# Design review: a minibinder against a DUF4327 domain-containing protein

The target was a DUF4327 domain-containing protein from Cyanophyceae.

Target sequence: MAVLERYCISDFQDEVRALVARGSVGRQQRIYELKRFFDDRQWPEVEHLLNEYDYLLRGRIIDLVGAECWTND

Starting binder sequence: RRAELRMMRRELDQLLRLIRAVAGTDDLAAKRDYVNFHDYLMERLRALGSPAARRAYERYYREGAAPIDTFRRILAAAQ

All structures and binding outcomes described here were computed, not measured.

## Helix 2 and its helix 1 neighbours

According to the structural model, E4D+D33W greatly decreased binding relative to the starting design, which remained the current lead. Binder D33 had formed salt bridges with target R30 and R58, while binder E4 sat near the like charge of target E47. The mutant could not be placed reliably. Replacing an acid with a bulky ring beside the arginines was a plausible cause, though neither change was tested alone.

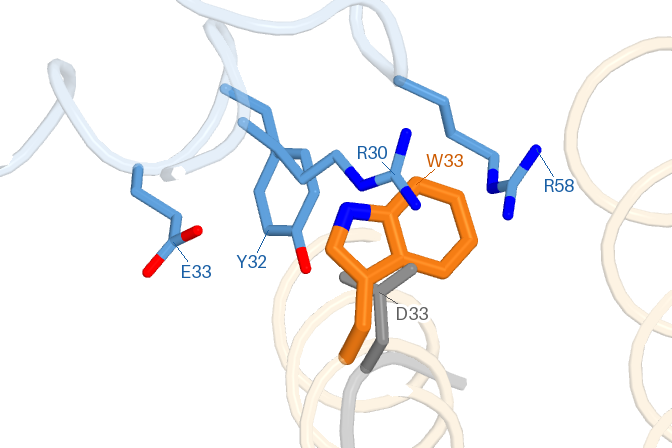
D33W overlaid on the earlier pose, with the old side chain gray, the new one orange and target R30, Y32, E33 and R58 blue. Dashes in these pictures mark polar contacts in a single prediction; the text counts only contacts that most of the models share.

Y40E was predicted to underperform the current lead by a wide margin. Binder Y40 had rested against target Y32, K35 and L57 and hydrogen-bonded to target W43 and E47. No dependable complex emerged, probably because glutamate removed the ring and brought negative charge toward target E47.

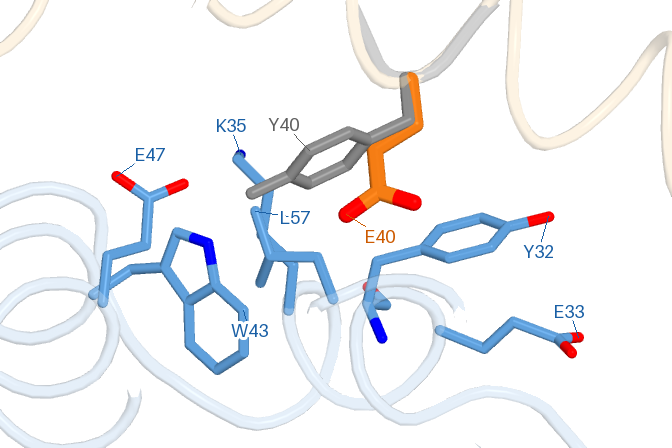
Y40E overlaid on the earlier pose, among target Y32, K35, W43, E47 and L57.

With M8Y+Y40F, computed binding came out stronger, and this mutant became the current lead. Binder M8 had only grazed target E47 and L57, whereas Y8 lay against both and hydrogen-bonded to E47. Binder F40 gave up the tyrosine's hydrogen bonds but added packing against target W43, and binder R44 stopped packing against target E47. Fuller aromatic packing may have explained the gain, which belonged to the pair.

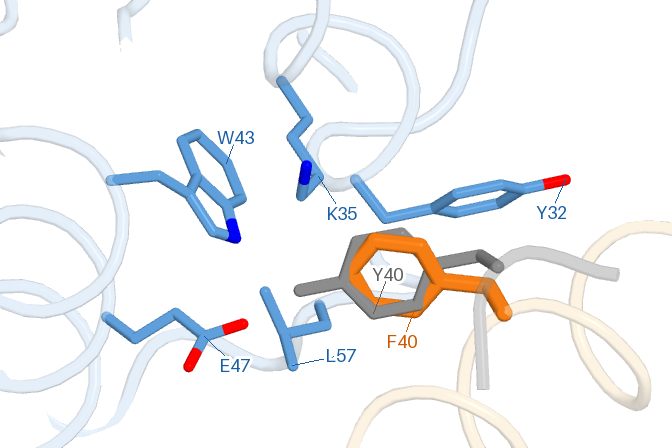
Y40F among target Y32, K35, W43, E47 and L57.

## Helix 1 along the target's helix, with partners on helix 2

After R1S+E4L, the binder was predicted to bind more tightly, and both changes were carried forward. Binder position 1 made only marginal contact with target H48 before and after. Binder L4 lost the glutamate's hydrogen bond to H48 but packed against both that histidine and target E47. Relief of the repulsion between binder E4 and target E47 was a reasonable explanation, although E4L was not isolated.

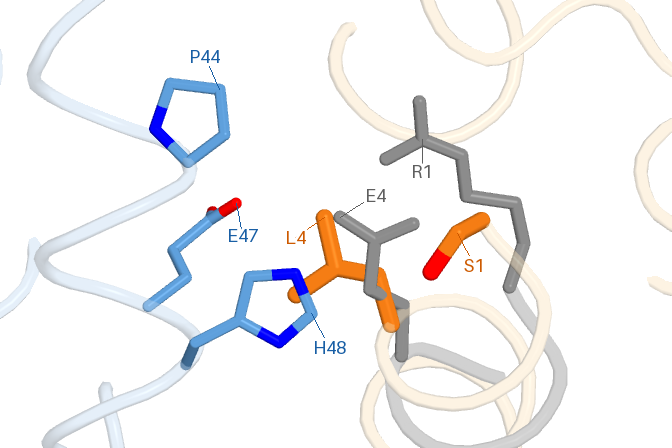
E4L and R1S beside target P44, E47 and H48.

In the model, Y8K+F40I sharply decreased binding. Binder Y8 had hydrogen-bonded to target E47, and binder F40 had nestled among target Y32, K35, W43 and L57. The mutant had no trustworthy placement. Lysine could in principle pair with E47, but any such attraction apparently failed to offset the loss of both rings.

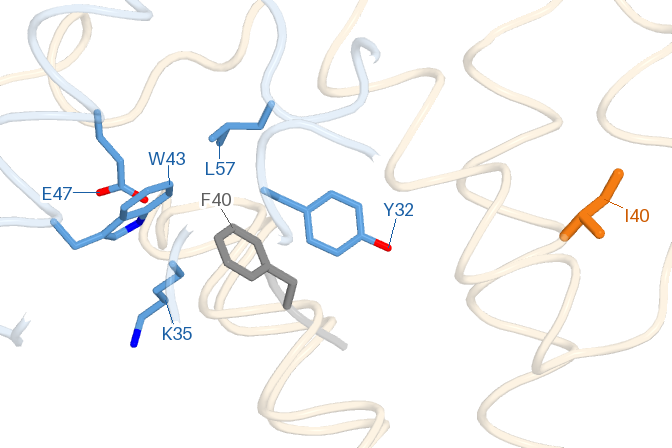
F40I overlaid on the earlier pose, among target Y32, K35, W43, E47 and L57.

L4R+M7K fell far below the current lead in predicted binding. Binder L4 had covered target E47 and H48, and binder M7 had stretched across target E47, N51 and L57. The new contacts were too uncertain to read, but the result suggested that this patch preferred nonpolar packing to added positive charge, despite its glutamate.

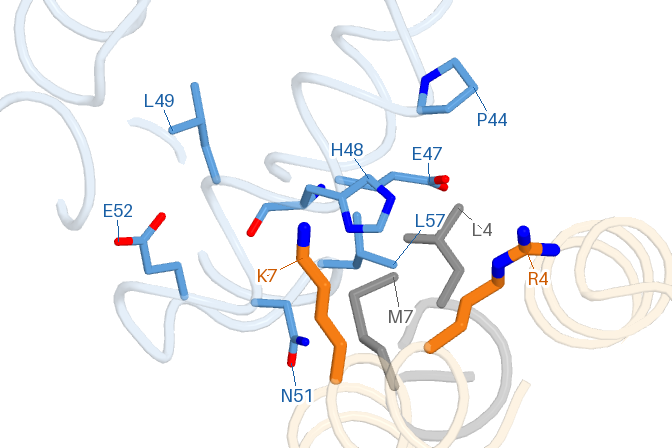
M7K and L4R overlaid on the earlier pose, near target P44, E47, H48, N51 and L57.

With M7R alone, modelled binding came out weaker than for the current lead. The arginine formed a salt bridge with target D54 and hydrogen bonds to target N51 and the Y55 backbone. However, it abandoned the methionine's packing against target E47 and L57, and binder R10 lost its hydrogen bond to target N51. The new polar contacts, which must compete with water, seemed a poor exchange.

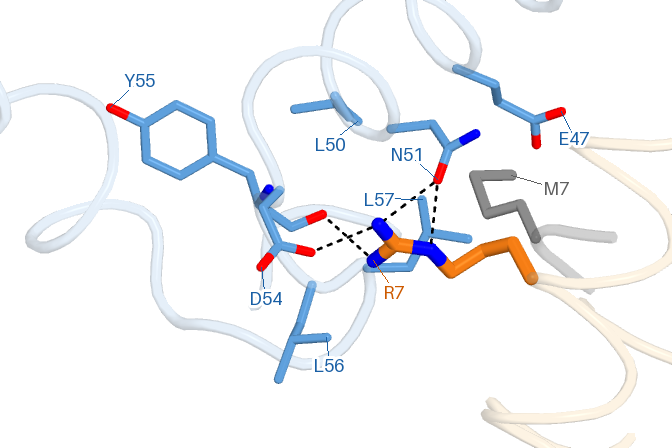
M7R among target E47, N51, D54, Y55 and L57.

After R10L+D33W, the binder was expected to bind much more loosely. Binder R10 had hydrogen-bonded to target N51, and binder D33 had paired with target R30 and R58. The replacements were uncharged, and the model settled on no convincing complex. D33W had now appeared in two large losses, which cast suspicion on it without isolating it.

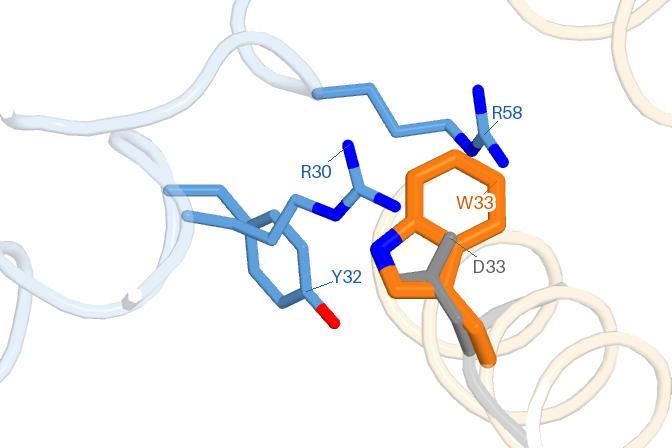
D33W overlaid on the earlier pose, beside target R30, Y32 and R58.

## The site around target Y32 and W43

The structural model indicated that S1D+F40L decreased binding. Binder D1 gained a hydrogen bond to target H48, but binder L40 reached only target Y32 and K35, losing W43 and L57. Binder D33 and N36 picked up contacts with target Y32, and binder R44 moved clear of the like-charged target K35. Meanwhile, hydrogen bonds from binder R10 to target N51 and from binder E11 to the target L57 backbone disappeared. Leucine may have underfilled the site and let the binder shift.

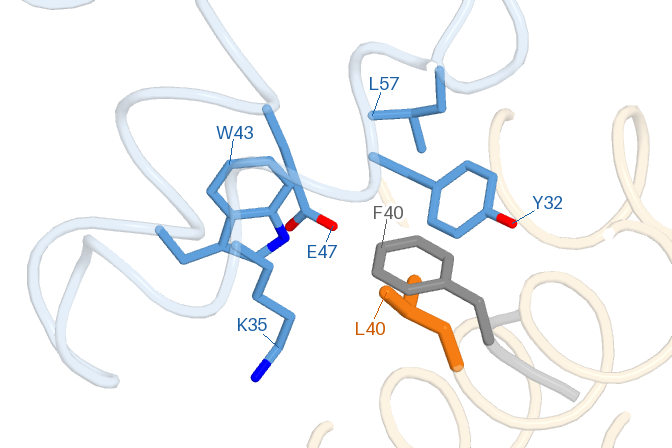
F40L among target Y32, K35, W43, E47 and L57.

Set against the current lead, N36V+F40M was predicted to do far worse. Binder N36 had scarcely reached target Y32, whereas binder F40 had been well surrounded. Flexible methionine may have been a poor substitute for a flat ring, but the mutant's geometry was uncertain and the two effects could not be separated.

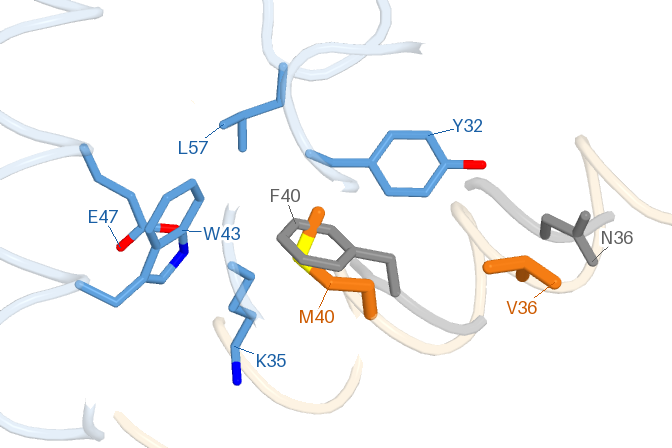
F40M and N36V near target Y32, K35, W43, E47 and L57.

With F40D, computed binding came out far weaker. The binder's phenylalanine had contacted target Y32, K35, W43 and L57, while the aspartate mutant yielded no credible arrangement. As with Y40E, an acid was probably ill suited to largely nonpolar surroundings next to target E47.

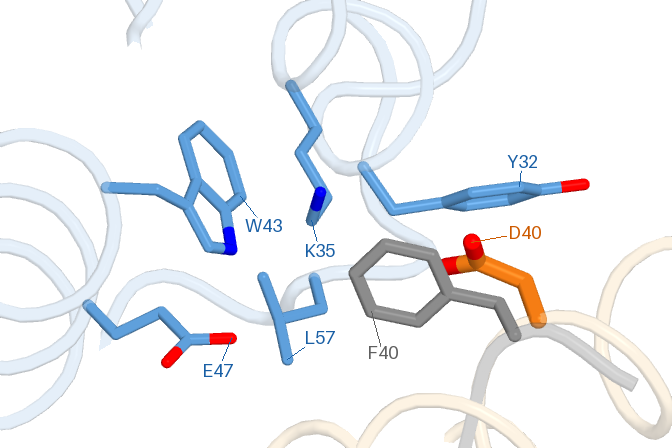
F40D overlaid on the earlier pose, among target Y32, K35, W43, E47 and L57.

After F40K+L41D, the binder was expected to hold much more loosely. The changes put charges in place of the F40 ring and of binder L41, which had brushed target L57. No reliable structure resulted. Burying charge, and bringing a lysine near target K35, were both possible penalties.

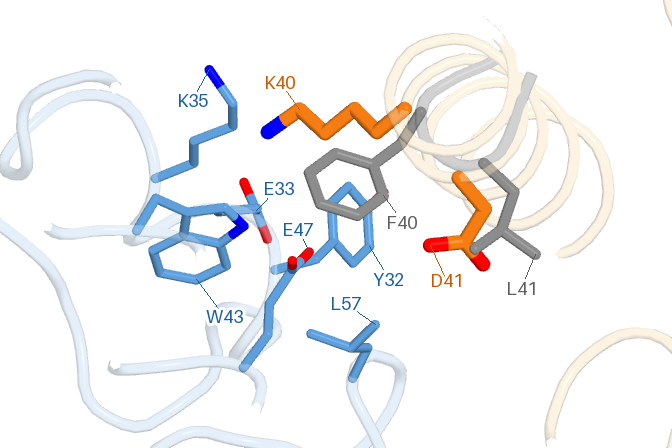
F40K and L41D overlaid on the earlier pose, near target Y32, K35, W43, E47 and L57.

## The target loops bearing R30, L57 and R58

According to the model, Y8H+D33S greatly decreased binding. Binder Y8 had packed against and hydrogen-bonded to target E47, and binder D33 had bridged target R30 and R58. The mutant's position was unresolved, so histidine's shorter reach and serine's lack of charge both remained candidate causes.

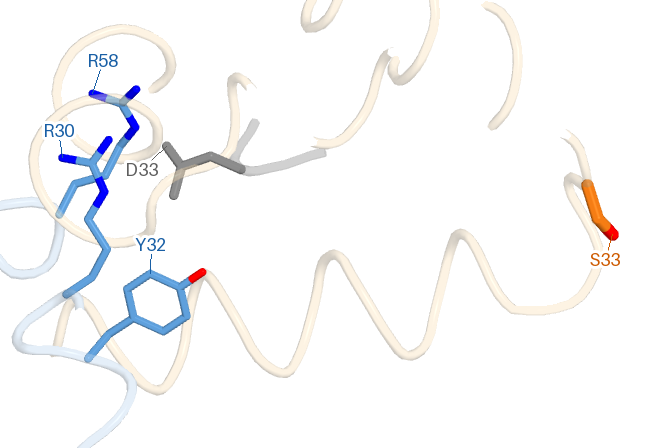
D33S overlaid on the earlier pose, beside target R30, Y32 and R58.

Y8F+E11F trailed the current lead by a large predicted margin. Binder Y8 had hydrogen-bonded to target E47, and binder E11 to the backbone of target L57. Phenylalanine side chains could supply neither bond, and the binder found no well-defined seat. Extra hydrophobic surface apparently did not replace these polar contacts.

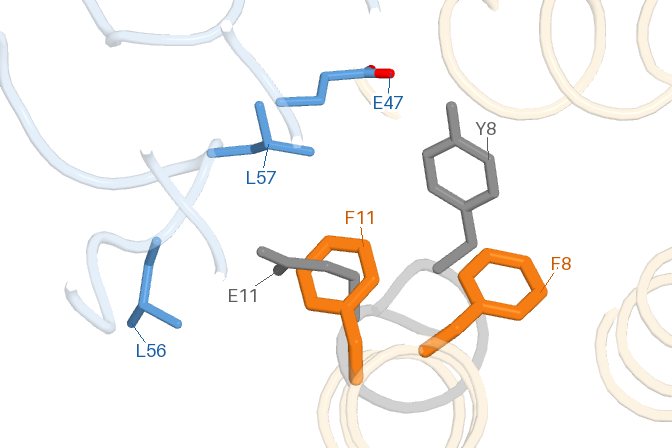
E11F and Y8F overlaid on the earlier pose, near target E47, L56 and L57.

With L15D, predicted binding came out stronger, making this mutant the current lead. Binder L15 had hardly contacted target R58, but D15 formed a salt bridge with it. Binder E11 also gained a salt bridge and a backbone hydrogen bond with R58, while binder D33 lost its bridge to that arginine and binder R10 its hydrogen bond to target N51. The added acid appeared to draw target R58 toward helix 1, leaving binder D33 paired with target R30.

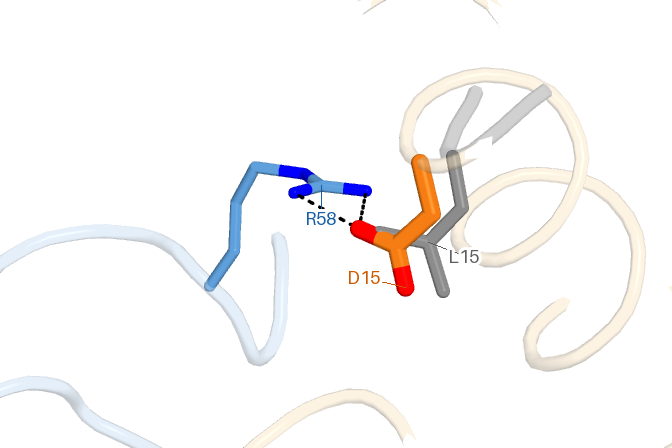
L15D beside target R58.

After A3Y+E11K, the binder was predicted to bind far more loosely. Binder A3 had only skimmed target H48 and N51, whereas binder E11 had engaged target L56, L57 and R58. The modelled complex was unreliable. Reversing the charge next to R58 was the likelier culprit, though crowding by tyrosine could not be excluded.

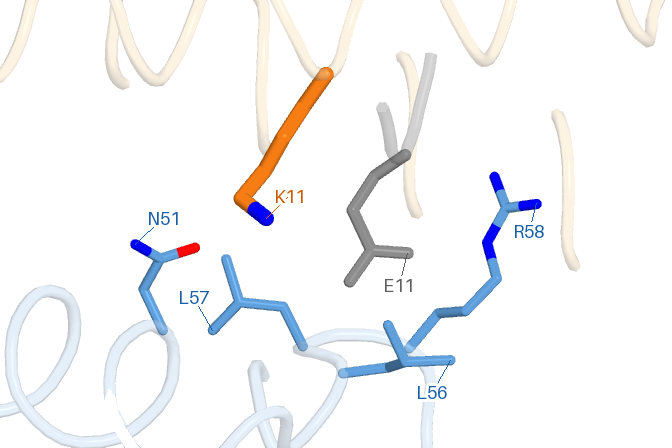
E11K near target N51, L56, L57 and R58.

## Binder positions 40 and 8 around target E47

In the structural model, F40Y+T70E left binding about the same, and the current lead was retained. Binder position 70, on helix 3, had no consistent target contact in either form. Binder Y40 traded packing against target W43 for hydrogen bonds to W43 and E47, and binder F37 gained a backbone hydrogen bond with target Y32. Target L57 lost its packing with binder Y8 and its backbone hydrogen bond from binder E11. These exchanges seemed to cancel, hinting that the earlier gain from M8Y+Y40F owed more to M8Y.

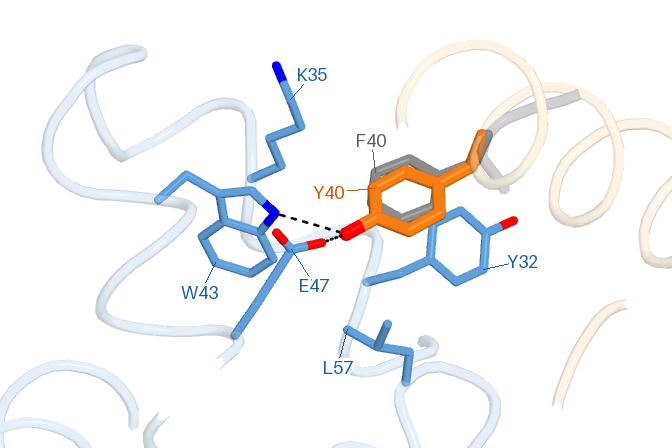
F40Y among target Y32, K35, W43, E47 and L57.

Y8L was computed to underperform the current lead. Binder Y8 had hydrogen-bonded to target E47 and lain against both E47 and L57, whereas leucine kept only a glancing contact with L57. Binder R44 no longer sat near the like charge of target K35, but that apparently did not compensate for losing the tyrosine's reach and hydroxyl.

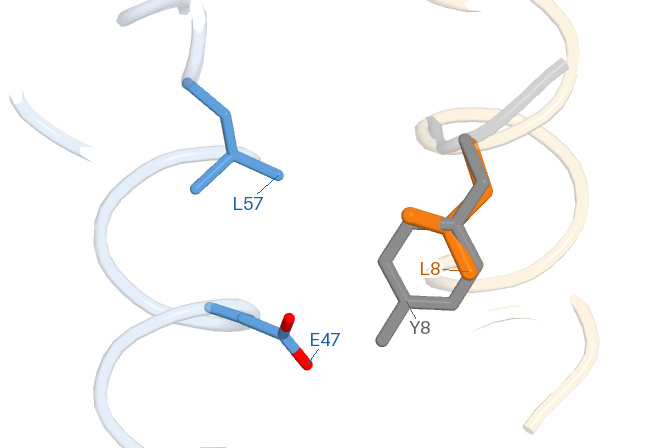
Y8L beside target E47 and L57.

## The interface as a whole

The best design overall carried R1S+E4L+M8Y+L15D+Y40F. Its predicted binding was far better than that of the start, and its interface was modelled with confidence.

Final binder sequence: SRALLRMYRRELDQDLRLIRAVAGTDDLAAKRDYVNFHDFLMERLRALGSPAARRAYERYYREGAAPIDTFRRILAAAQ

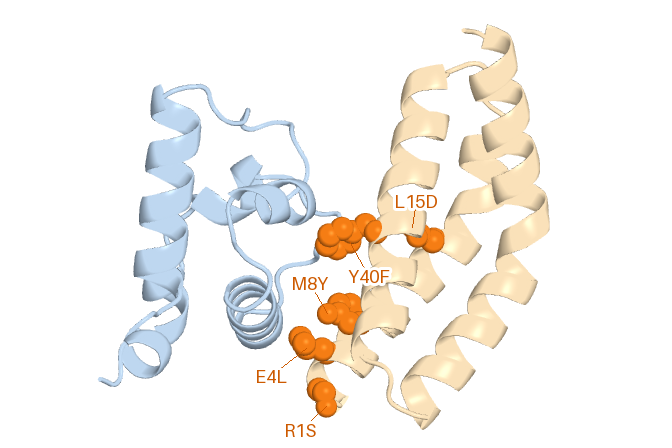
The whole final complex, with the target pale blue, the binder pale orange and side chains that differ from the start as orange spheres.

The predictions favored an aromatic centre on binder helix 2, with F37 against target Y32, L57 and R58, and phenylalanine or tyrosine at position 40 among target Y32, K35, W43 and L57. On helix 1, they favored nonpolar side chains at positions 4 and 7: leucine against target P44, E47 and H48, and methionine across target E47, N51 and L57. Tyrosine suited binder position 8, where it combined packing with a hydrogen bond to target E47.

Around that centre, the preferred design met the target's arginines with acids, binder E11 and D15 for target R58 and binder D33 for target R30. Binder Q14 also leaned on target R58, and binder R44 formed a salt bridge with target E47 despite lying near target K35. Binder Q14, F37 and R44 were never varied, so their roles rested on modelled contacts alone.

The predictions argued most directly against an acid at binder position 40, arginine at 7 and leucine at 8. Paired changes also cautioned, less specifically, against other non-aromatic residues at 40, removing the acids at 11 or 33, and adding positive charge to the contact face of helix 1.